# Tuning a minibinder against a LytTr domain

The target is a LytTr DNA-binding domain-containing protein from Eubacterium, and the sequence may cover just one of its domains. The binder is an 88-residue minibinder.

Target sequence: MKIRLAISDEHMEEVIQLLESKGIEIDDDAEYTLIQNNKYVEHITTKNEKTGEKAYISVDEILYIESFGHQIEIRTNDGLYLGKDPLYQLEGMLEPKKFTRISKSVIVANAKIKQINPSFAMKFTLIMVDGKKLEVTRGYYYSFKNVFHI

Starting design: GKEEIRRQIEEVEAQIIALNEEYKGPVAVMYAKYKEFVAENGPDGAASGKMTLWKSKYAAEDAEMDRIEAQMEPLMAILERLEAELAQ

Here is the predicted structure of the unmutated complex.
């Protein structure tokens, strides 16, 4: 049986040793993912979009995460990465004081928002530090306002 | 008919646009202050009682945003009703 890990760095070695002692192989492409309850991750398993190489991205490098159908794109200053975790799992894995879901398809890093502009019909348009424009949709309007005190 | 509904939608939309233009000012002020606060106190500070005390300094901006939102919400409800009527 193969498992991919989406857990905090704190217990990573201990969990790997335990799972391997039970004959479970750790595989970044495994069908099943072990997720840690009540803890946030410091890194996310990804794939570099251009090279295809595996990459463990520090959450501090993330600008924003976008979902396009079943594909998860993670934008950093160093490039674009493809995520292995669905957006709803990423939302639970990332610290809510550092990351905010702004629509069904987008999570932003709070510290990487350059500008917040109100837009039509109780929405916001965000300008990210890399110039990307992202929309806070109406379903996320009030939660977004609470995070940023606007 | 549907022509009258479209005219009413345009009138409501124009009012929403005007309120949105008013909203831009206080949002820009508050976000600039939020960024200053977080730069000084870190993201942990933003989730603390320090942010509440800090924000109390901007009661005028808060009141303006609250006034605009209170005017915006009934217009949004009217717009949603009119759009539903047009779709029938």
């Amino acid at each position: 049986m193969k498992i991919r890990l989406a857990i905090s760095d704190e217990h990573m070695e201990e969990v790997i040793q335990l799972l391997e002692s039970k004959g479970i192989e750790i595989d970044d492409d495994a069908e099943y993912t072990l997720i840690q309850n009540n803890k946030y991750v410091e890194h996310i398993t990804t794939k570099n979009e251009k090279t295809g190489e595996k990459a463990y991205i520090s959450v501090d490098e993330i600008l924003y995460i976008e979902s396009f159908g079943h594909q998860i794109e993670i934008r950093t200053n160093d490039g674009l990465y493809l995520g292995k975790d669905p957006l709803y799992q990423l939302e639970g894995m990332l610290e809510p004081k550092k990351f905010t879901r702004i629509s069904k398809s987008v999570i932003v890093a709070n510290a990487k928002i350059k500008q917040i502009n109100p837009s039509f019909a109780m929405k916001f348009t965000l300008i990210m530090v890399d110039g990307k424009k992202l929309e806070v949709t109406r379903g996320y309007y009030y939660s977004f306002k609470n995070v940023f005190h606007i | 008919g549907k022509e009258e509904i479209r005219r009413q939608i345009e009138e409501v939309e124009a009012q929403i646009i005007a309120l949105n233009e008013e909203y831009k000012g206080p949002v820009a002020v508050m976000y600039a202050k939020y960024k200053e606060f977080v730069a000084e106190n870190g993201p942990d500070g933003a989730a603390s009682g320090k942010m509440t005390l800090w924000k109390s300094k901007y009661a005028a901006e808060d009141a303006e945003m609250d006034r605009i939102e209170a005017q915006m919400e009934p217009l949004m409800a009217i717009l949603e009703r009119l759009e539903a009527e047009l779709a029938q």

Every structure and outcome here is computed, so each verdict reflects a model's view of the interface and not a laboratory measurement.

The starting design lays two helices against the target. On helix 1, E13, I16 and I17 gather around the target's F120, while Y23, K24 and V27 cover its P118. Binder Y31 rests against target I113, Q115, I116 and F148. On helix 2, M65 touches target I150, M72 and M76 meet M122, and E69 and E80 form salt bridges with K145 and R138.

Mutations always refer to the binder. Each design is built on the current lead, the best so far, and compared with it.

## Design 1: E13V and Y31L

What happens with valine at 13 and leucine at 31, both on helix 1?

Prediction: The design scores below the starting one, which remains the lead. V13 loses the glutamate's contact with target F120. L31 keeps target I116 and picks up I150, but gives up I113, Q115, F148 and the tyrosine's hydrogen bond to the I113 backbone. Shorter side chains may leave these surfaces uncovered, though either mutation could be responsible.

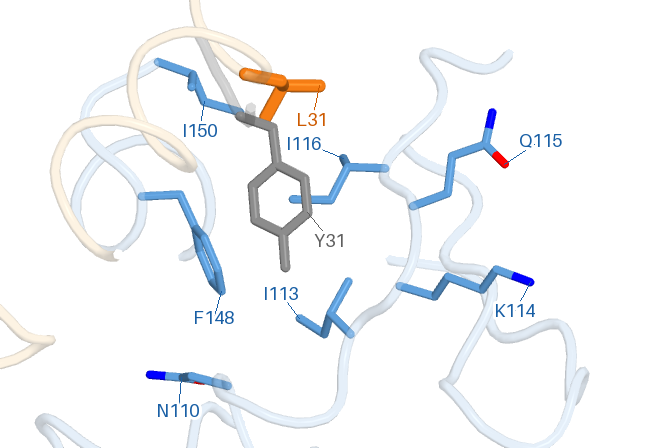
Y31L, with the old side chain in gray, the new one in orange and target residues, including I113, I116, F148 and I150, in blue. Only one of the repeated predictions is pictured each time, with dashes for its possible hydrogen bonds; a bond that most other predictions lack is treated as absent in the text.

## Design 2: D62K and M65L

How does helix 2 fare with lysine at 62 and leucine at 65?

Prediction: The modelled interaction gets stronger, and this pair becomes the current lead. D62 has no steady contact, whereas K62 lies against target H149 and I150 and hydrogen bonds to the I150 backbone. L65 keeps the methionine's contact with I150, and binder M30 joins the same patch. Better coverage of the target's C-terminus may outweigh placing a positive charge near its K145, but neither mutation can be credited alone.

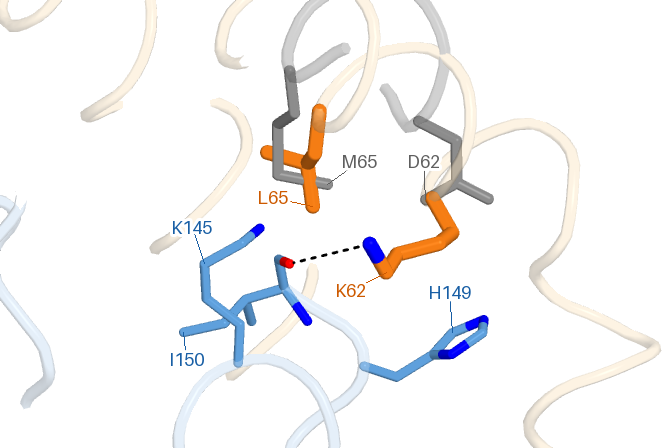
D62K and M65L with target K145, H149 and I150.

## Design 3: E13F and I16R

What do phenylalanine at 13 and arginine at 16 do on helix 1?

Prediction: The design scores level with the current lead and is not kept. Both new side chains touch target F120, as the old ones do. Arginine's long carbon stem can lie against a ring, which may let it stand in for isoleucine.

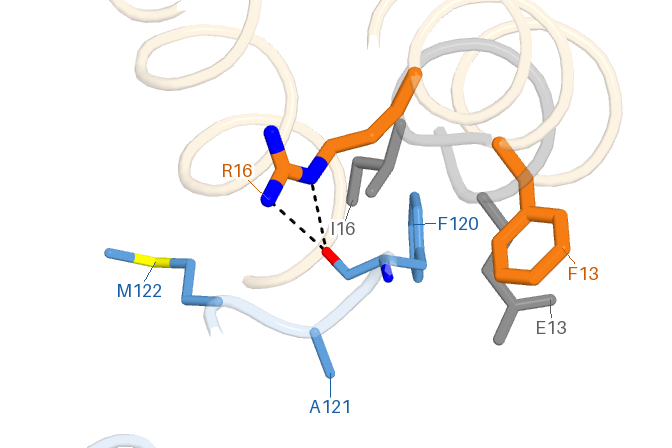
E13F and I16R with target F120, A121 and M122.

## Design 4: A18V

Does a larger side chain at 18, on helix 1, matter?

Prediction: Little changes, so A18 stays. Neither residue makes steady contact with the target. Hydrogen bonds from binder K62 and E69 drop out elsewhere without an evident cost.

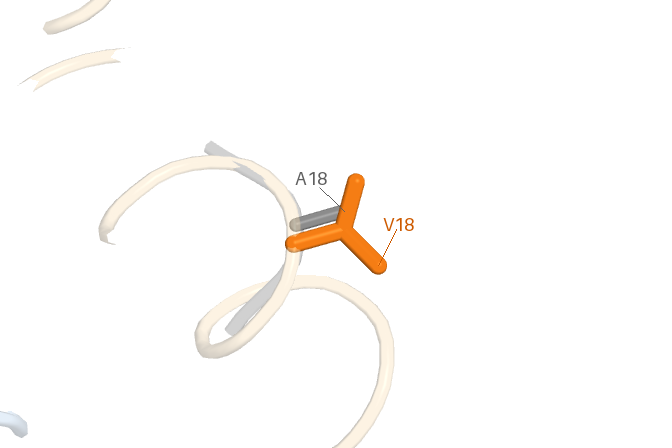
A18V, with no target residue near enough to draw.

## Design 5: E69L

What follows when leucine replaces this helix 2 glutamate?

Prediction: The result is about even, and the lead stands. E69 touches target Y141, hydrogen bonds to Y142 and forms a salt bridge with K145. L69 makes neither polar bond but still lies against Y141 and K145. Nonpolar contact may compensate, or the glutamate's bonds may be worth little.

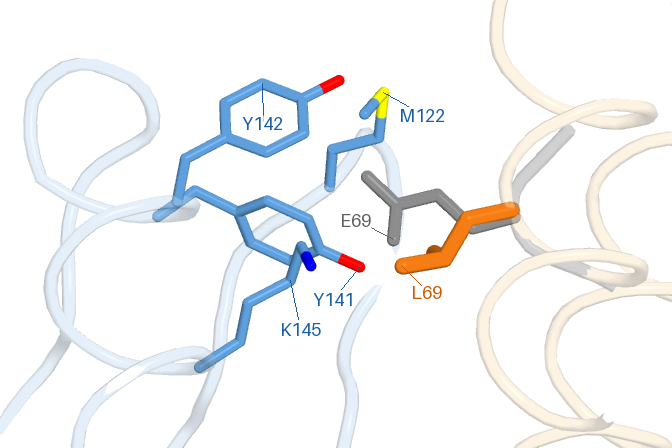
E69L with target M122, Y141, Y142 and K145.

## Design 6: Y31F

What is the effect of removing the hydroxyl at 31?

Prediction: This design scores above the current lead and replaces it. The hydrogen bond to the target's I113 backbone goes, but the ring keeps I113, I116 and F148 and adds K114 and Q115. A plain ring probably settles more easily into this largely hydrophobic site, with no hydroxyl to accommodate.

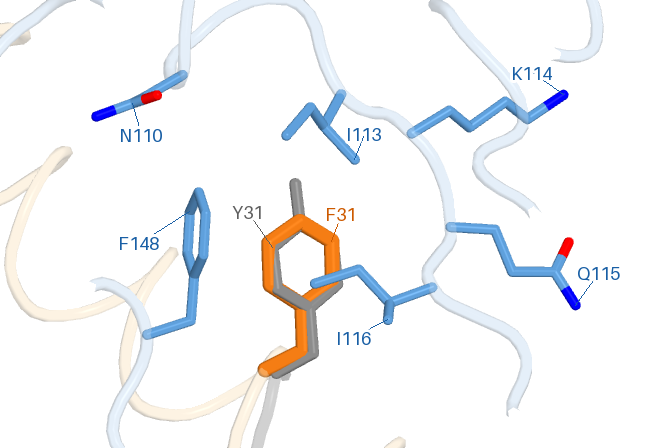
Y31F with target I113, K114, Q115, I116 and F148.

## Design 7: A59M

What does methionine's extra length do at 59, on helix 2?

Prediction: It makes no real difference and is left behind. Like alanine, methionine only grazes target H149, so the added atoms appear to find little to hold.

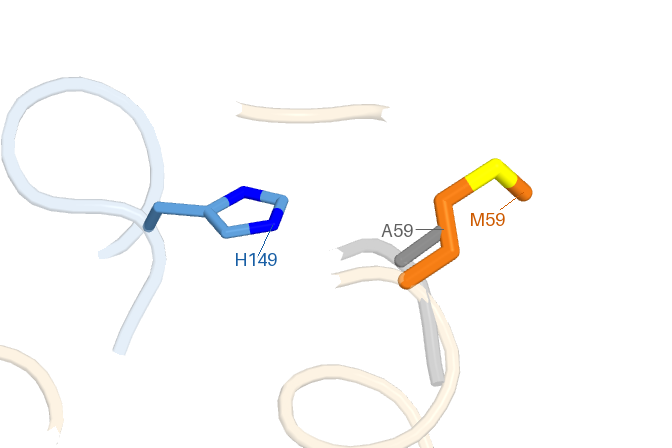
A59M with target H149.

## Design 8: E69D

How does the interface respond to a shorter acid at 69?

Prediction: The modelled interaction strengthens, and D69 enters the current lead. It keeps the salt bridge with target K145, moves its hydrogen bond from Y142 to Y141 and gains contact with M122. Binder Y23 also bonds to Y141, while Y34 and M51 meet H149. Since leucine matches glutamate here, charge alone is an unlikely explanation, and the shorter reach may simply fit better.

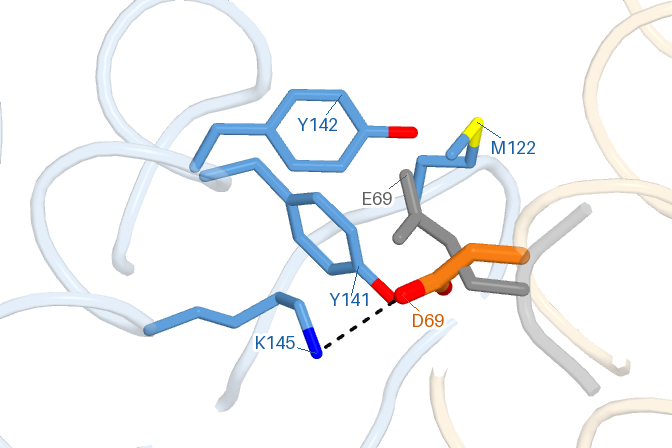
E69D with target M122, Y141, Y142 and K145.

## Design 9: M72Y and M76F

What happens when two helix 2 methionines become aromatic?

Prediction: The modelled interaction gets weaker, so both methionines stay. Y72 leaves target M122 and only brushes P118. F76 keeps A121 and M122 but loses R138. On helix 1, I17 also parts from target F120. Rigid rings may fit this surface less well than flexible chains, though the pair does not show which matters.

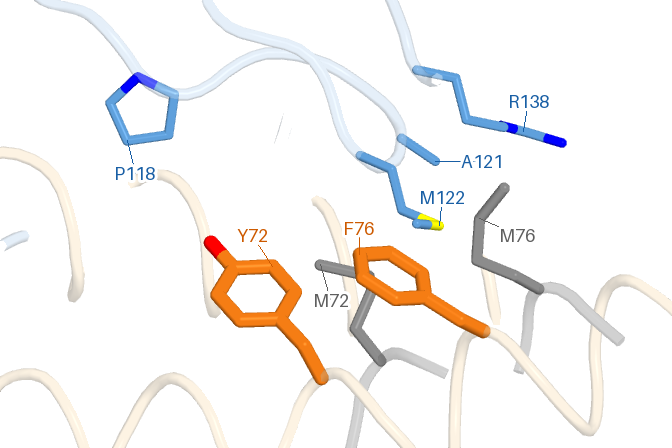
M72Y and M76F with target P118, A121, M122 and R138.

## Design 10: Y23A

What comes of trimming this helix 1 tyrosine to alanine?

Prediction: The design scores about the same, and Y23 is retained. A23 still touches target P118 but loses F124 and the hydrogen bonds to Y141 and K145. Binder N20 gains contact with P118 and S119, which may compensate. A well-connected residue is not necessarily an essential one.

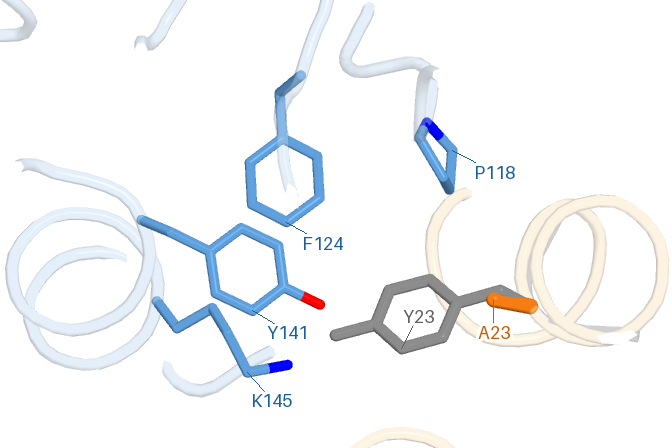
Y23A with target P118, F124, Y141 and K145.

## Design 11: F31L

How does leucine compare with phenylalanine at 31?

Prediction: It scores below the current lead, which keeps F31. L31 holds target Q115, I116 and F148 but no longer reaches I113, and binder Y34 and M51 lose H149. With only this residue changed, the result suggests that the site favors a ring's size and flat shape over hydrophobicity alone.

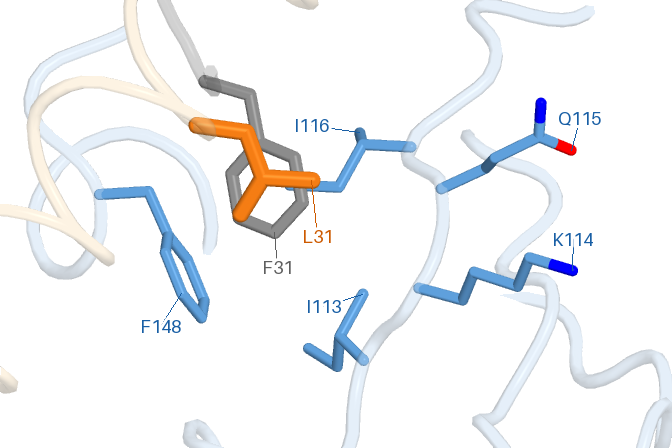
F31L with target I113, K114, Q115, I116 and F148.

## Design 12: Y34F and K62P

What do phenylalanine at 34, on helix 1, and proline at 62, on helix 2, bring?

Prediction: Together they tie with the lead and are not adopted. F34 keeps target F148 but loses H149. P62 touches H149 and I150, without the lysine's hydrogen bond to the I150 backbone or its like charge near K145. Gains and losses may cancel, and that hydrogen bond looks dispensable in this setting.

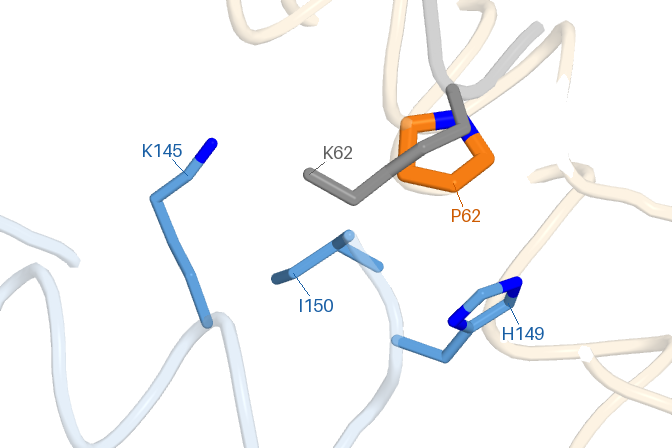
K62P with target K145, H149 and I150.

## Design 13: G1S

Does serine at the binder's N-terminus have an effect?

Prediction: The outcome is essentially unchanged, and G1 stays. Neither residue at this loop position has a lasting contact with the target.

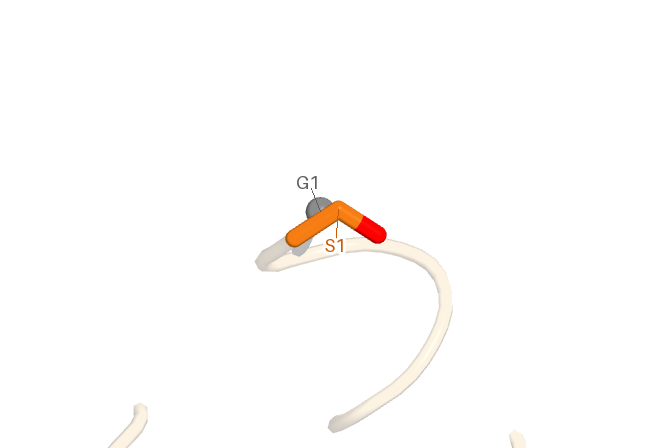
G1S, with no target residue close enough to show.

## Design 14: M72L

What happens with a branched side chain at 72?

Prediction: The modelled interaction holds steady, leaving the lead as it is. Leucine touches target M122 just as methionine does, consistent with their similar size and nonpolar character.

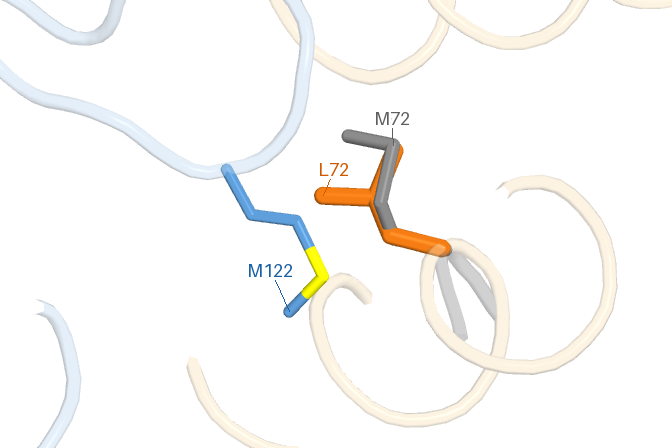
M72L with target M122.

## Design 15: P43L and W54F

How do leucine at loop position 43 and phenylalanine at 54, on helix 2, fare?

Prediction: The pair scores on a par with the lead and is set aside. P43 only skims target K97, whereas L43 rests against it and hydrogen bonds to it through its own backbone. F54 preserves the tryptophan's contact with H149. A salt bridge also appears between binder D66 and target K145. The contacts do not explain why these additions bring no gain.

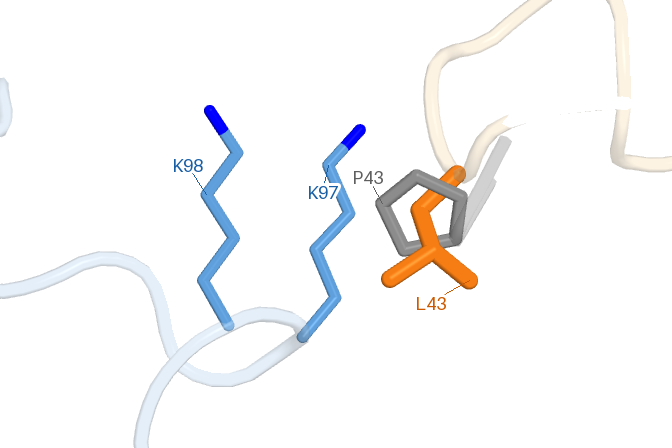
P43L with target K97 and K98.

## Design 16: E13K

What does reversing the charge at 13 do?

Prediction: There is no appreciable shift, so E13 remains. Lysine touches target F120 as glutamate does. With phenylalanine also tolerated in design 3, reaching the ring seems more relevant than charge.

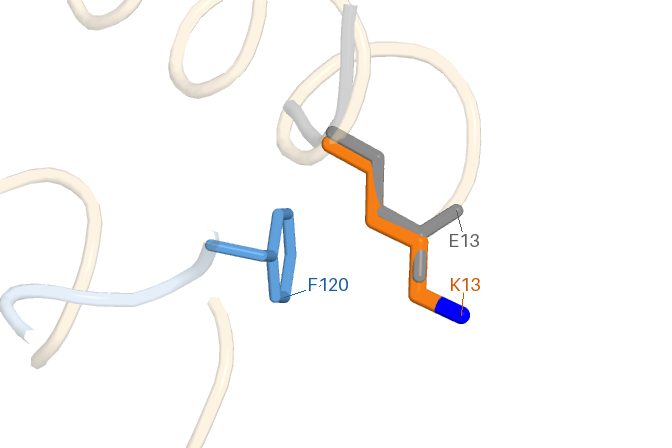
E13K with target F120.

## Design 17: M72Y

How does tyrosine at 72 behave with M76 left in place?

Prediction: It scores alongside the current lead and is not carried forward. This time Y72 keeps the methionine's contact with target M122. The decline in design 9 therefore points to M76F, or to the two rings in combination.

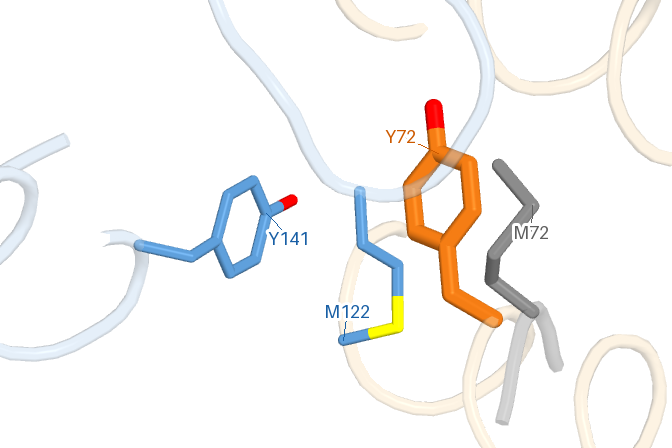
M72Y with target M122 and Y141.

## Design 18: F31V and D44Y

What follows from valine at 31 and tyrosine at loop position 44?

Prediction: The modelled interaction weakens, and the lead is unchanged. V31 keeps target I116 and touches I150 but loses I113, Q115 and F148. Y44 trades the aspartate's faint contact with target K97 for contact with K98. Losing the ring at 31 is the likelier cause, given design 11, although D44Y may contribute.

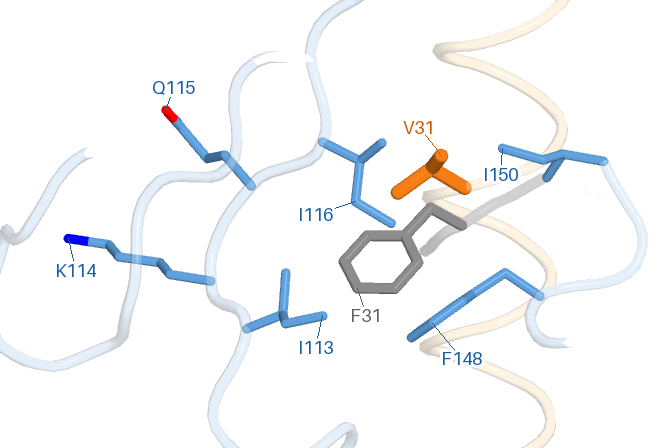
F31V with target I113, Q115, I116, F148 and I150.

## Design 19: N20Q

What does a longer amide do at 20, on helix 1?

Prediction: The two designs come out about equal, so N20 stays. Asparagine hydrogen bonds to the target's S119 backbone. Glutamine bonds to the P118 and F120 backbone instead and touches P118 and S119. This stretch seems to offer interchangeable partners for an amide.

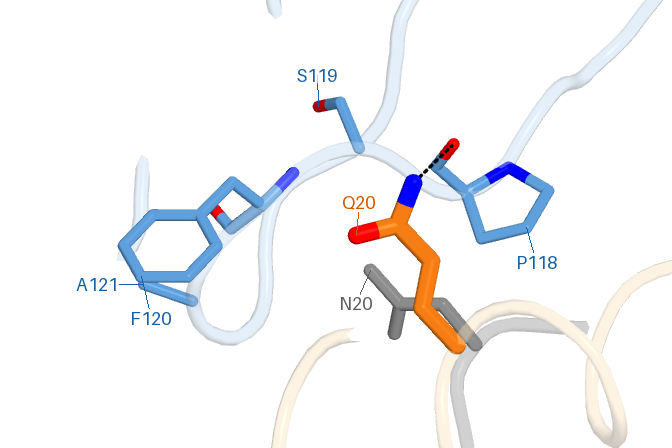
N20Q with target P118, S119, F120 and A121.

## The final design

The overall best is design 8, carrying Y31F, D62K, M65L and E69D. It scores far above the starting design, and its interface is predicted with confidence.

Final sequence: GKEEIRRQIEEVEAQIIALNEEYKGPVAVMFAKYKEFVAENGPDGAASGKMTLWKSKYAAEKAELDRIDAQMEPLMAILERLEAELAQ

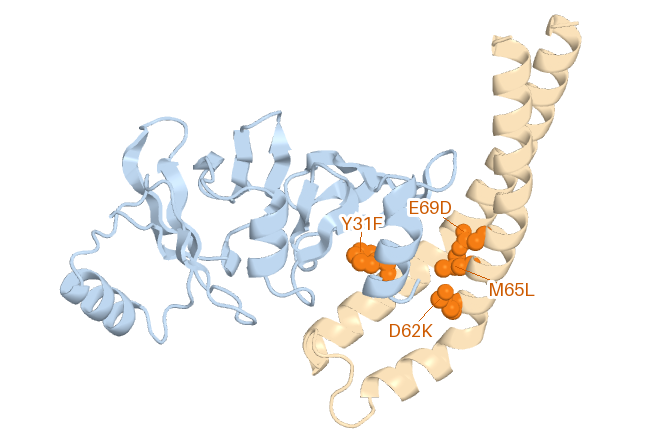
The final complex, with the target in pale blue, the binder in pale orange and side chains that differ from the start as orange spheres.

## What this target wants from a binder

The predictions favor phenylalanine at binder position 31, against target I113, Q115, I116 and F148. At 69 they favor aspartate, which bonds to target Y141 and K145. They also favor K62 and L65 as a pair beside the target's C-terminal I150.

The best model keeps binder I16, I17 and L79 around target F120, M76 against A121 and M122, and acids at 73 and 80 facing R138. These are not tested individually, so their importance is less certain. Position 72 accepts methionine, leucine or tyrosine, 20 takes either amide, 13 takes either charge, and 23 tolerates alanine.

The predictions argue against smaller aliphatic residues at 31 and against pairing Y72 with F76. Mutations at 1, 18 and 59, which have little or no target contact, offer no computed gain. Overall, close fit appears to matter more than extra hydrogen bonds.